# Swapping side chains on a nanobody against ribosomal protein uL23

The target, large ribosomal subunit protein uL23 from Candidatus Azambacteria: MRQYVFRVAPRANKIEIARAVENLYGVTVIRVGTVRVPGKVRRRGRYAGFRPGYKKAIVTLKEGESIELMPK

The starting nanobody: QVQLQESGGGLVQAGGSLRLSCTASGRTFSINQMGWFRQAPGKEREFVATVTFILEKTDYADSVKGRFTISRDNAKNTVYLQMNSLKPEDTAVYYCAASRRVEPRRSDGFDYWGQGTQVTVSS

Predicted starting complex, target first:
Amino acid sequence: MRQYVFRVAPRANKIEIARAVENLYGVTVIRVGTVRVPGKVRRRGRYAGFRPGYKKAIVTLKEGESIELMPK
Amino acid sequence: QVQLQESGGGLVQAGGSLRLSCTASGRTFSINQMGWFRQAPGKEREFVATVTFILEKTDYADSVKGRFTISRDNAKNTVYLQMNSLKPEDTAVYYCAASRRVEPRRSDGFDYWGQGTQVTVSS
């Protein structure tokens, strides 16, 4: 089964992620795992020294389905 | 309940650049996708580019890949379309669109539309 990694909004839950991937790519998502990557504190810029964290989603597709991630 | 305002259109020579902006106001927390469509005289409205907020994913029509870049400023509820290496065939009215759902490249999936901004590329 194919797995794809997406950077997702920090507030995204697994149900929202699955629906978004299914709608955008026309595929069937059978599992979503998430990993939160913490923010990094810095002393610069608009956010007083803070680079926001992000969330990764590991999305597993139904067997035989794939997502084309390259320009067509 | 969501209003979209485009800006940045105009007249530019072939090979030039323009940057379009679209700011969303109102109940913007429900928006999960924003993008740009364009319509030249006598033609159907066509997909240009989108950014999907929850996936943080961009998508482009083949005709603009490598020349146009869509980006988002999360703090301002604004998306931008940087248009480089403009060609006369890019001449069109450009419409900002937004959706509560993630939709494919089809205009009929978008819930909210701006009034359009004219982009004219002269040779």

The site on the target joins a strand and loop (F6 to A12) to a largely nonpolar helical face (E16 to Y25). In the nanobody's CDR2, I54 makes a backbone hydrogen bond with target A9, L55 rests against A20 and V21, and E56 forms a salt bridge with R7. V102 in CDR3 meets target A20 and L24. Numbering is sequential along each chain, not by an antibody scheme.

All structures and binding outcomes here are computed predictions, not measurements. Each candidate is built on, and compared with, the incumbent, the best design so far.

## Q33Y + V102I

What happens with a tyrosine in CDR1 and an isoleucine in CDR3? The candidate is a poorer predicted binder. Q33 only grazes target L24, while V102 sits against A20 and L24; after the swaps, the nanobody cannot be placed reliably. Crowding is possible, but neither swap is isolated.

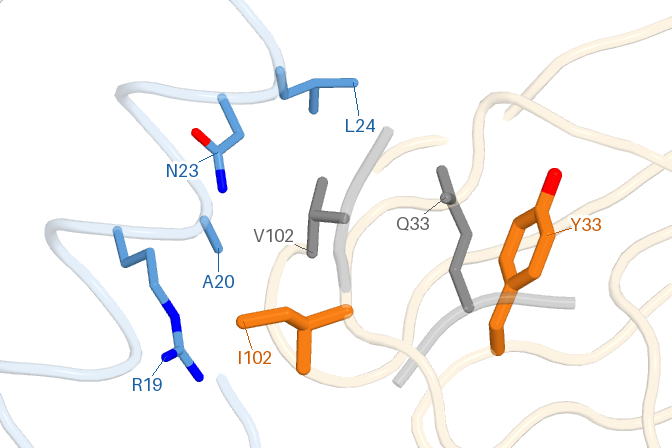
V102I and Q33Y near target A20 and L24, with old side chains gray, new ones orange and target residues blue. Here and below, any dashes link polar atoms that lie close in one sampled model; the text goes by what most predictions agree on, which may be fewer bonds.

## E56V

How does valine fare in place of this CDR2 glutamate? It makes a poorer predicted binder, so the starting design stays. Valine cannot keep the salt bridge to target R7, and no dependable pose emerges to show anything replacing it.

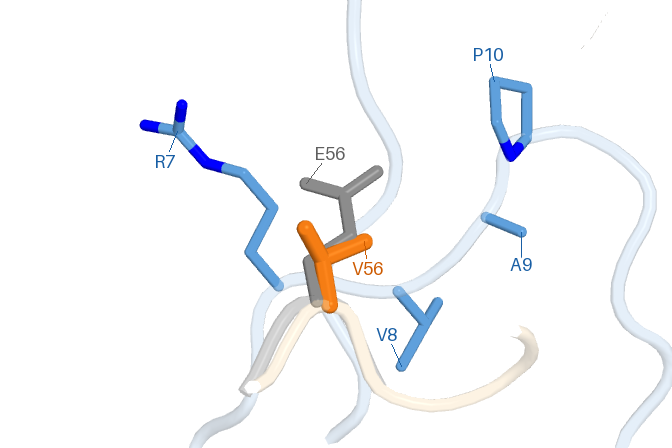
E56V beside target R7, V8 and A9.

## K57V + V102Q + E103R

What if CDR2 loses a lysine while CDR3 takes glutamine and arginine? The result is a better predicted binder and becomes the incumbent. V57 skims target Y25, R103 skims L24, and Q102 touches the helix more lightly than valine does.

Elsewhere, binder I54 trades target A12 for A20, and L55 gains F6. CDR2 may be settling more snugly, though no single swap can take the credit.

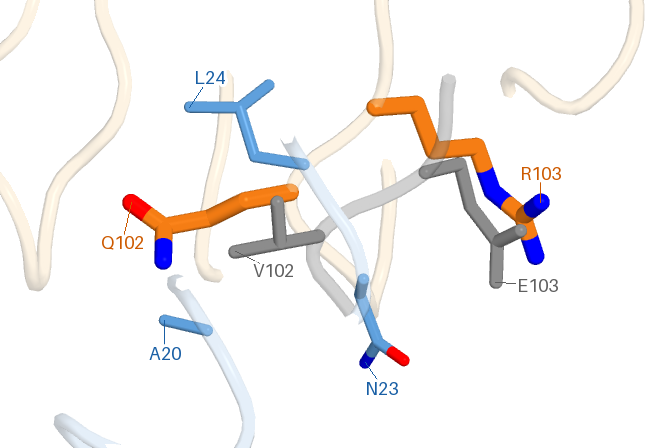
V102Q and E103R near target A20, N23 and L24.

## F53W + E56S + R103A

What comes of one larger ring and two shorter side chains? This is a far poorer predicted binder, with no trustworthy pose. F53 and R103 have only glancing contacts to lose, whereas E56 pairs with target R7 and hydrogen-bonds to the backbone of A9. Serine's lack of charge and reach is one plausible cause.

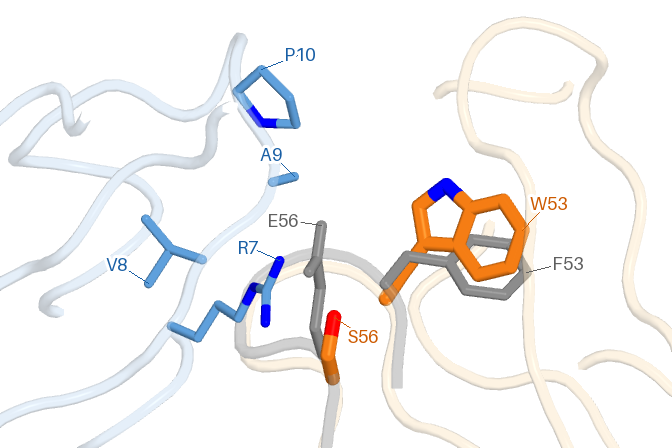
E56S and F53W beside target R7 to P10.

## R105H

How does histidine do at this CDR3 position? Predicted binding is poorer. R105 lies near target K72, so removing its charge might ease repulsion, yet the candidate's placement becomes uncertain. The contacts do not explain the loss.

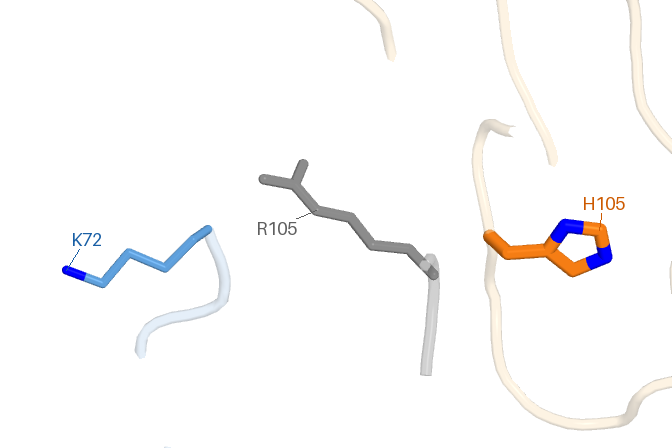
R105H near target K72.

## L55F + R103G + P104G

What about a ring in CDR2 and two glycines in CDR3? Together they give a much poorer predicted binder, without a settled pose. L55 fits against target F6, A20 and V21, where phenylalanine may be too bulky. R103 and P104 only brush L24, but glycines could also loosen their loop.

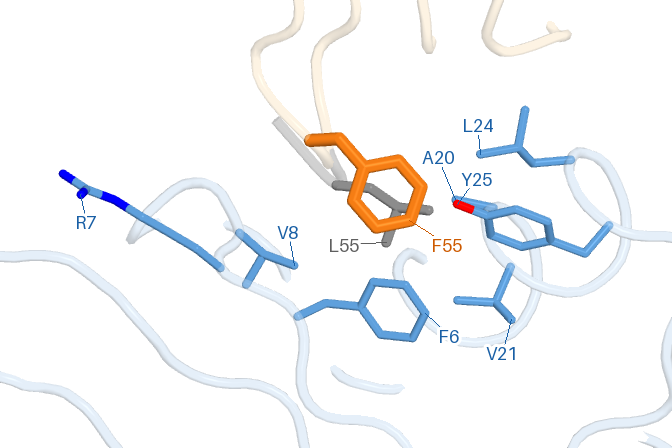
L55F among target F6, A20 and V21.

## E56V

What does this swap do now, alongside V57, Q102 and R103? It yields a better predicted binder and is carried forward. The salt bridge gives way to a backbone-to-backbone hydrogen bond with target R7, and V56 lies against R7 and V8.

Valine favors an extended backbone, which may suit pairing with the target's strand. Since the same swap hurts the starting design, the benefit apparently depends on the other swaps.

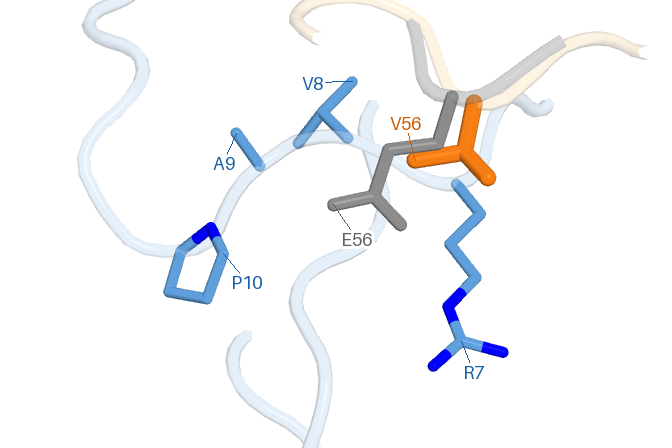
E56V alongside target R7, V8 and A9.

## V56E + D59Y + Q102I

What if glutamate returns, joined by tyrosine and isoleucine? The candidate is a far poorer predicted binder. It gives up V56, which hugs the target's strand, along with D59, which has no lasting contact, and Q102, which grazes A20 and L24. With no reliable pose, the blame cannot be divided.

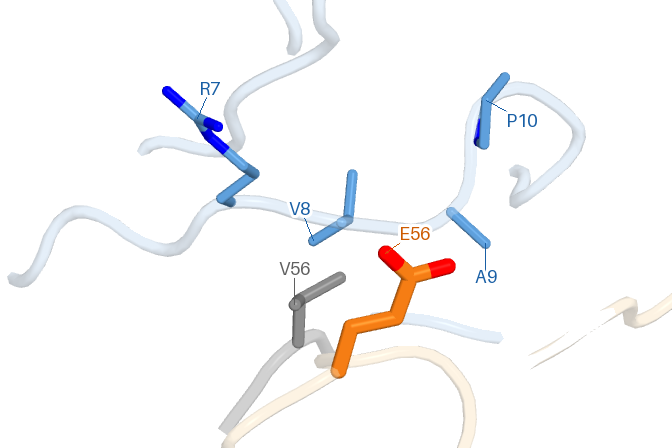
V56E beside target R7 and V8.

## D59Q

Does neutralizing this CDR2 aspartate matter? Predicted binding is about the same, and the incumbent keeps D59. Glutamine just reaches target L24 where aspartate has no steady partner, probably too slight a touch to count.

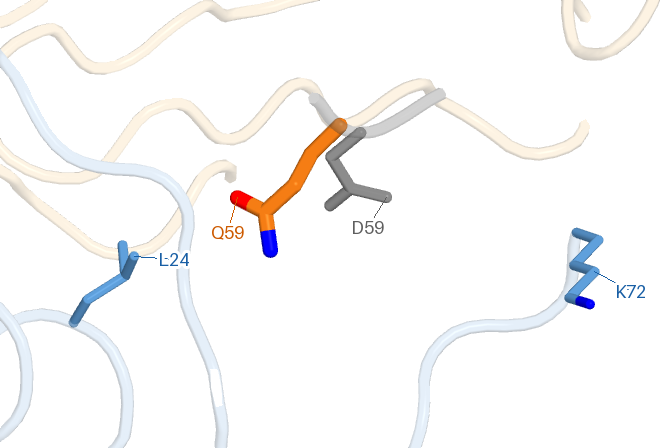
D59Q with target L24 and K72.

## L55W + T58Y + R105M

How do two aromatics in CDR2 and a methionine in CDR3 fare? They make a much poorer predicted binder that cannot be confidently positioned. In the incumbent, T58 hardly reaches target K72 and R105 has no stable contact, but L55 nestles against F6, A20 and V21. As with phenylalanine, a ring may overfill that space, though neither ring is tested alone.

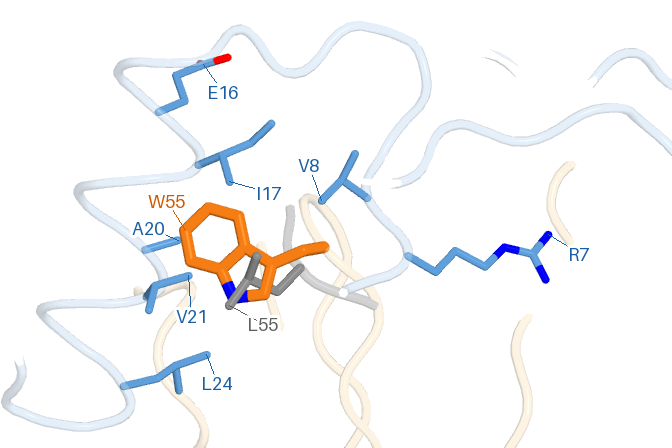
L55W, laid onto the incumbent's pose, near target A20 and V21.

## R103K + P104A

What follows from lysine and alanine in CDR3? This pair is a poorer predicted binder. K103 presses closer to target L24 than arginine does, but A104 loses proline's light contacts with N23 and L24. Proline's stiffness may be worth more than the added packing.

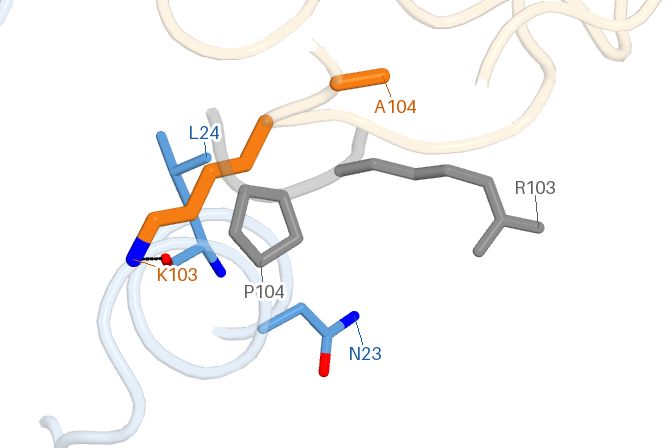
R103K and P104A near target N23 and L24.

## V57L + R101I

And leucine in CDR2 with isoleucine in CDR3? This candidate is a better predicted binder and takes over as incumbent. L57 keeps valine's light touches on target F6 and Y25 and adds L24. I101 leans on N23, whereas arginine has no regular contact. Both plausibly extend nonpolar coverage of the helix, in unknown shares.

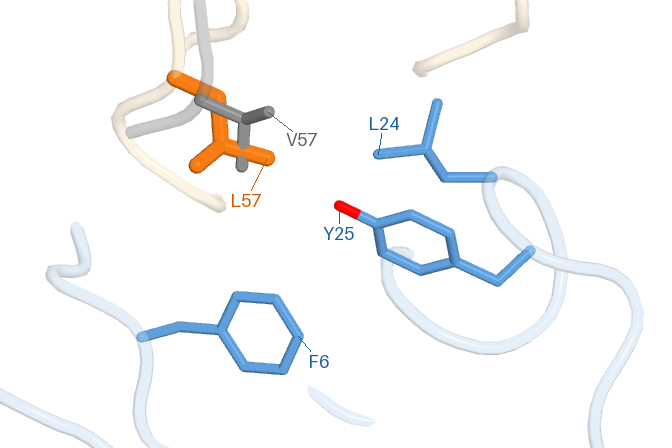
V57L among target F6, L24 and Y25.

## V56D

How does a short acidic side chain do at 56? It makes a far poorer predicted binder. D56 merely brushes target R7, forming no salt bridge, and valine's backbone hydrogen bond and packing disappear. Aspartate may be too short to pair as glutamate can, and it is less suited to strand geometry than valine.

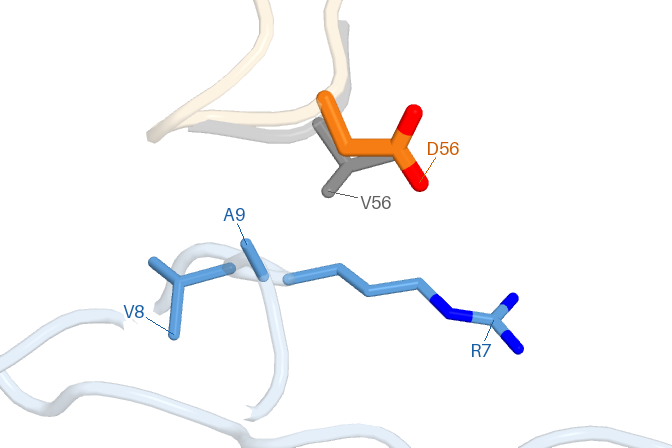
V56D beside target R7, V8 and A9.

## F53L + I101V + Q102F

What if 53 and 101 shrink while 102 gains a ring? Predicted binding is much poorer. L53 grazes target A9 just as phenylalanine does, and F102 settles on L24, but V101 loses hold of N23. That loss may contribute, and the new contact evidently does not offset the combined cost.

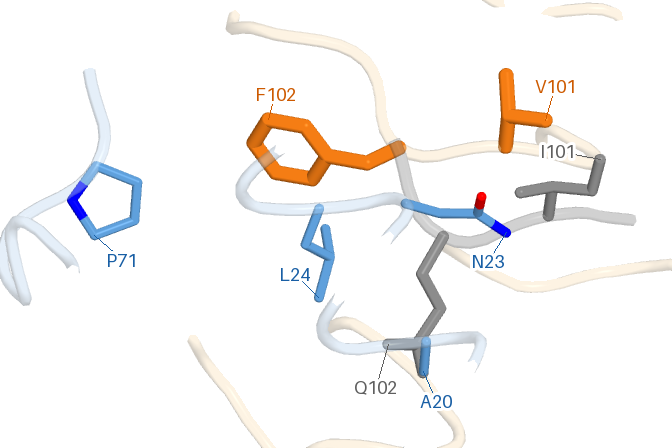
Q102F and I101V near target A20, N23 and L24.

## R103H

What does histidine do in place of this CDR3 arginine? It gives a poorer predicted binder. Both residues only skim target L24, so the contacts offer no explanation; arginine's charge or length may matter indirectly.

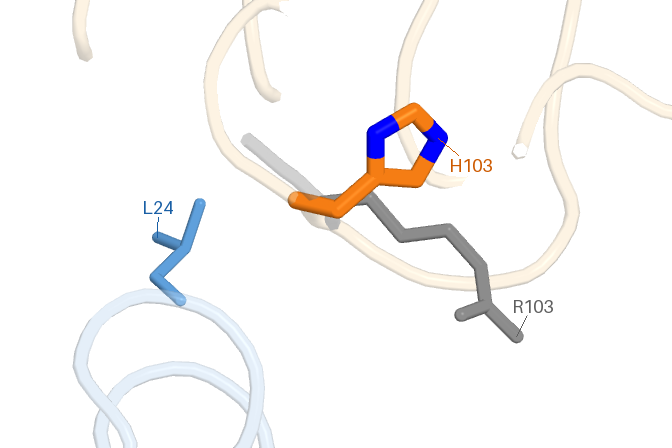
R103H near target L24.

## I54G

What happens when this CDR2 side chain is removed? The design is a far poorer predicted binder, with no convincing pose. I54 lies against target E16, I17 and A20 while its backbone bonds to A9. Glycine could still form that bond, but it offers no side-chain packing and probably holds the loop less firmly.

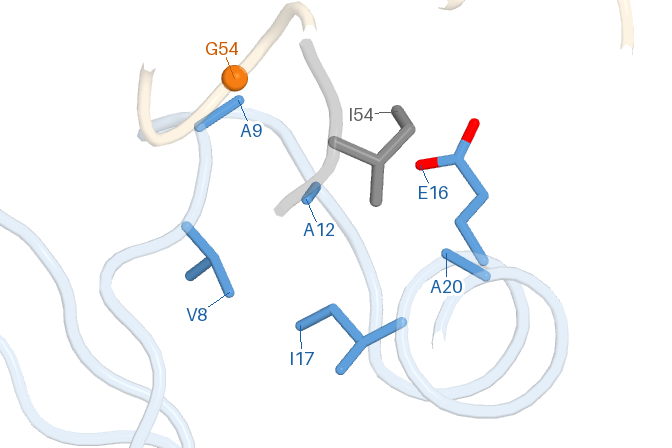
I54G, laid onto the incumbent's pose, near target A9, E16, I17 and A20.

## L57A

How does alanine compare with leucine at 57? It makes a much poorer predicted binder. Leucine's faint contacts with target F6, L24 and Y25 all vanish, suggesting that even loose cover over this nonpolar patch matters.

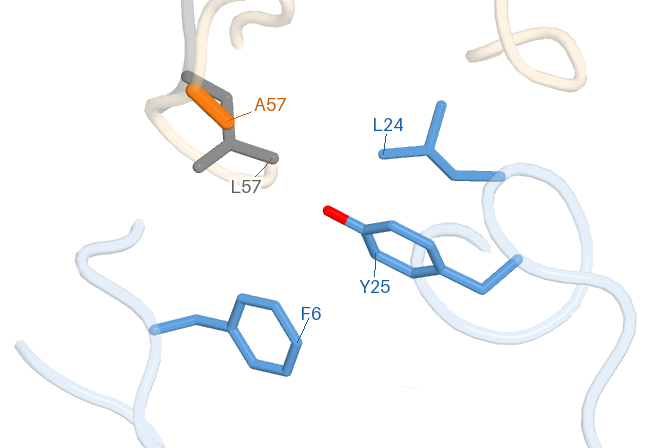
L57A with target F6, L24 and Y25.

## E56V + K57L + R101I + V102Q + E103R

The best design overall carries these five swaps. It is a far better predicted binder than the start, with a moderately confident modelled interface.

Its sequence: QVQLQESGGGLVQAGGSLRLSCTASGRTFSINQMGWFRQAPGKEREFVATVTFILVLTDYADSVKGRFTISRDNAKNTVYLQMNSLKPEDTAVYYCAASRIQRPRRSDGFDYWGQGTQVTVSS

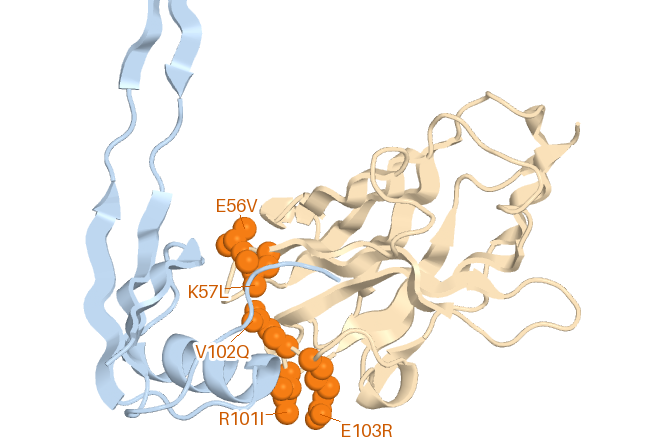
The final complex, with the target pale blue, the binder pale orange and side chains that differ from the start as orange spheres.

## What this target wants

The predictions favor an aliphatic CDR2 held by backbone hydrogen bonds. Binder I54 bonds to target A9 and covers E16, I17 and A20; L55 fits against F6, A20 and V21; V56 pairs with the backbone of R7; and L57 lightly covers F6, L24 and Y25. Valine at 56 helps only after 57, 102 and 103 have changed, so a rejected swap can merit another try in new surroundings.

In CDR3, they favor I101 against target N23, followed by polar Q102, charged R103 and rigid P104, all three lightly engaged.

Single swaps argue against shrinking 54 or 57, aspartate at 56, and histidine at 103 or 105. Rings at 55, larger nonpolar residues at 102 and replacing P104 also look unfavorable, though that evidence comes only from combined swaps.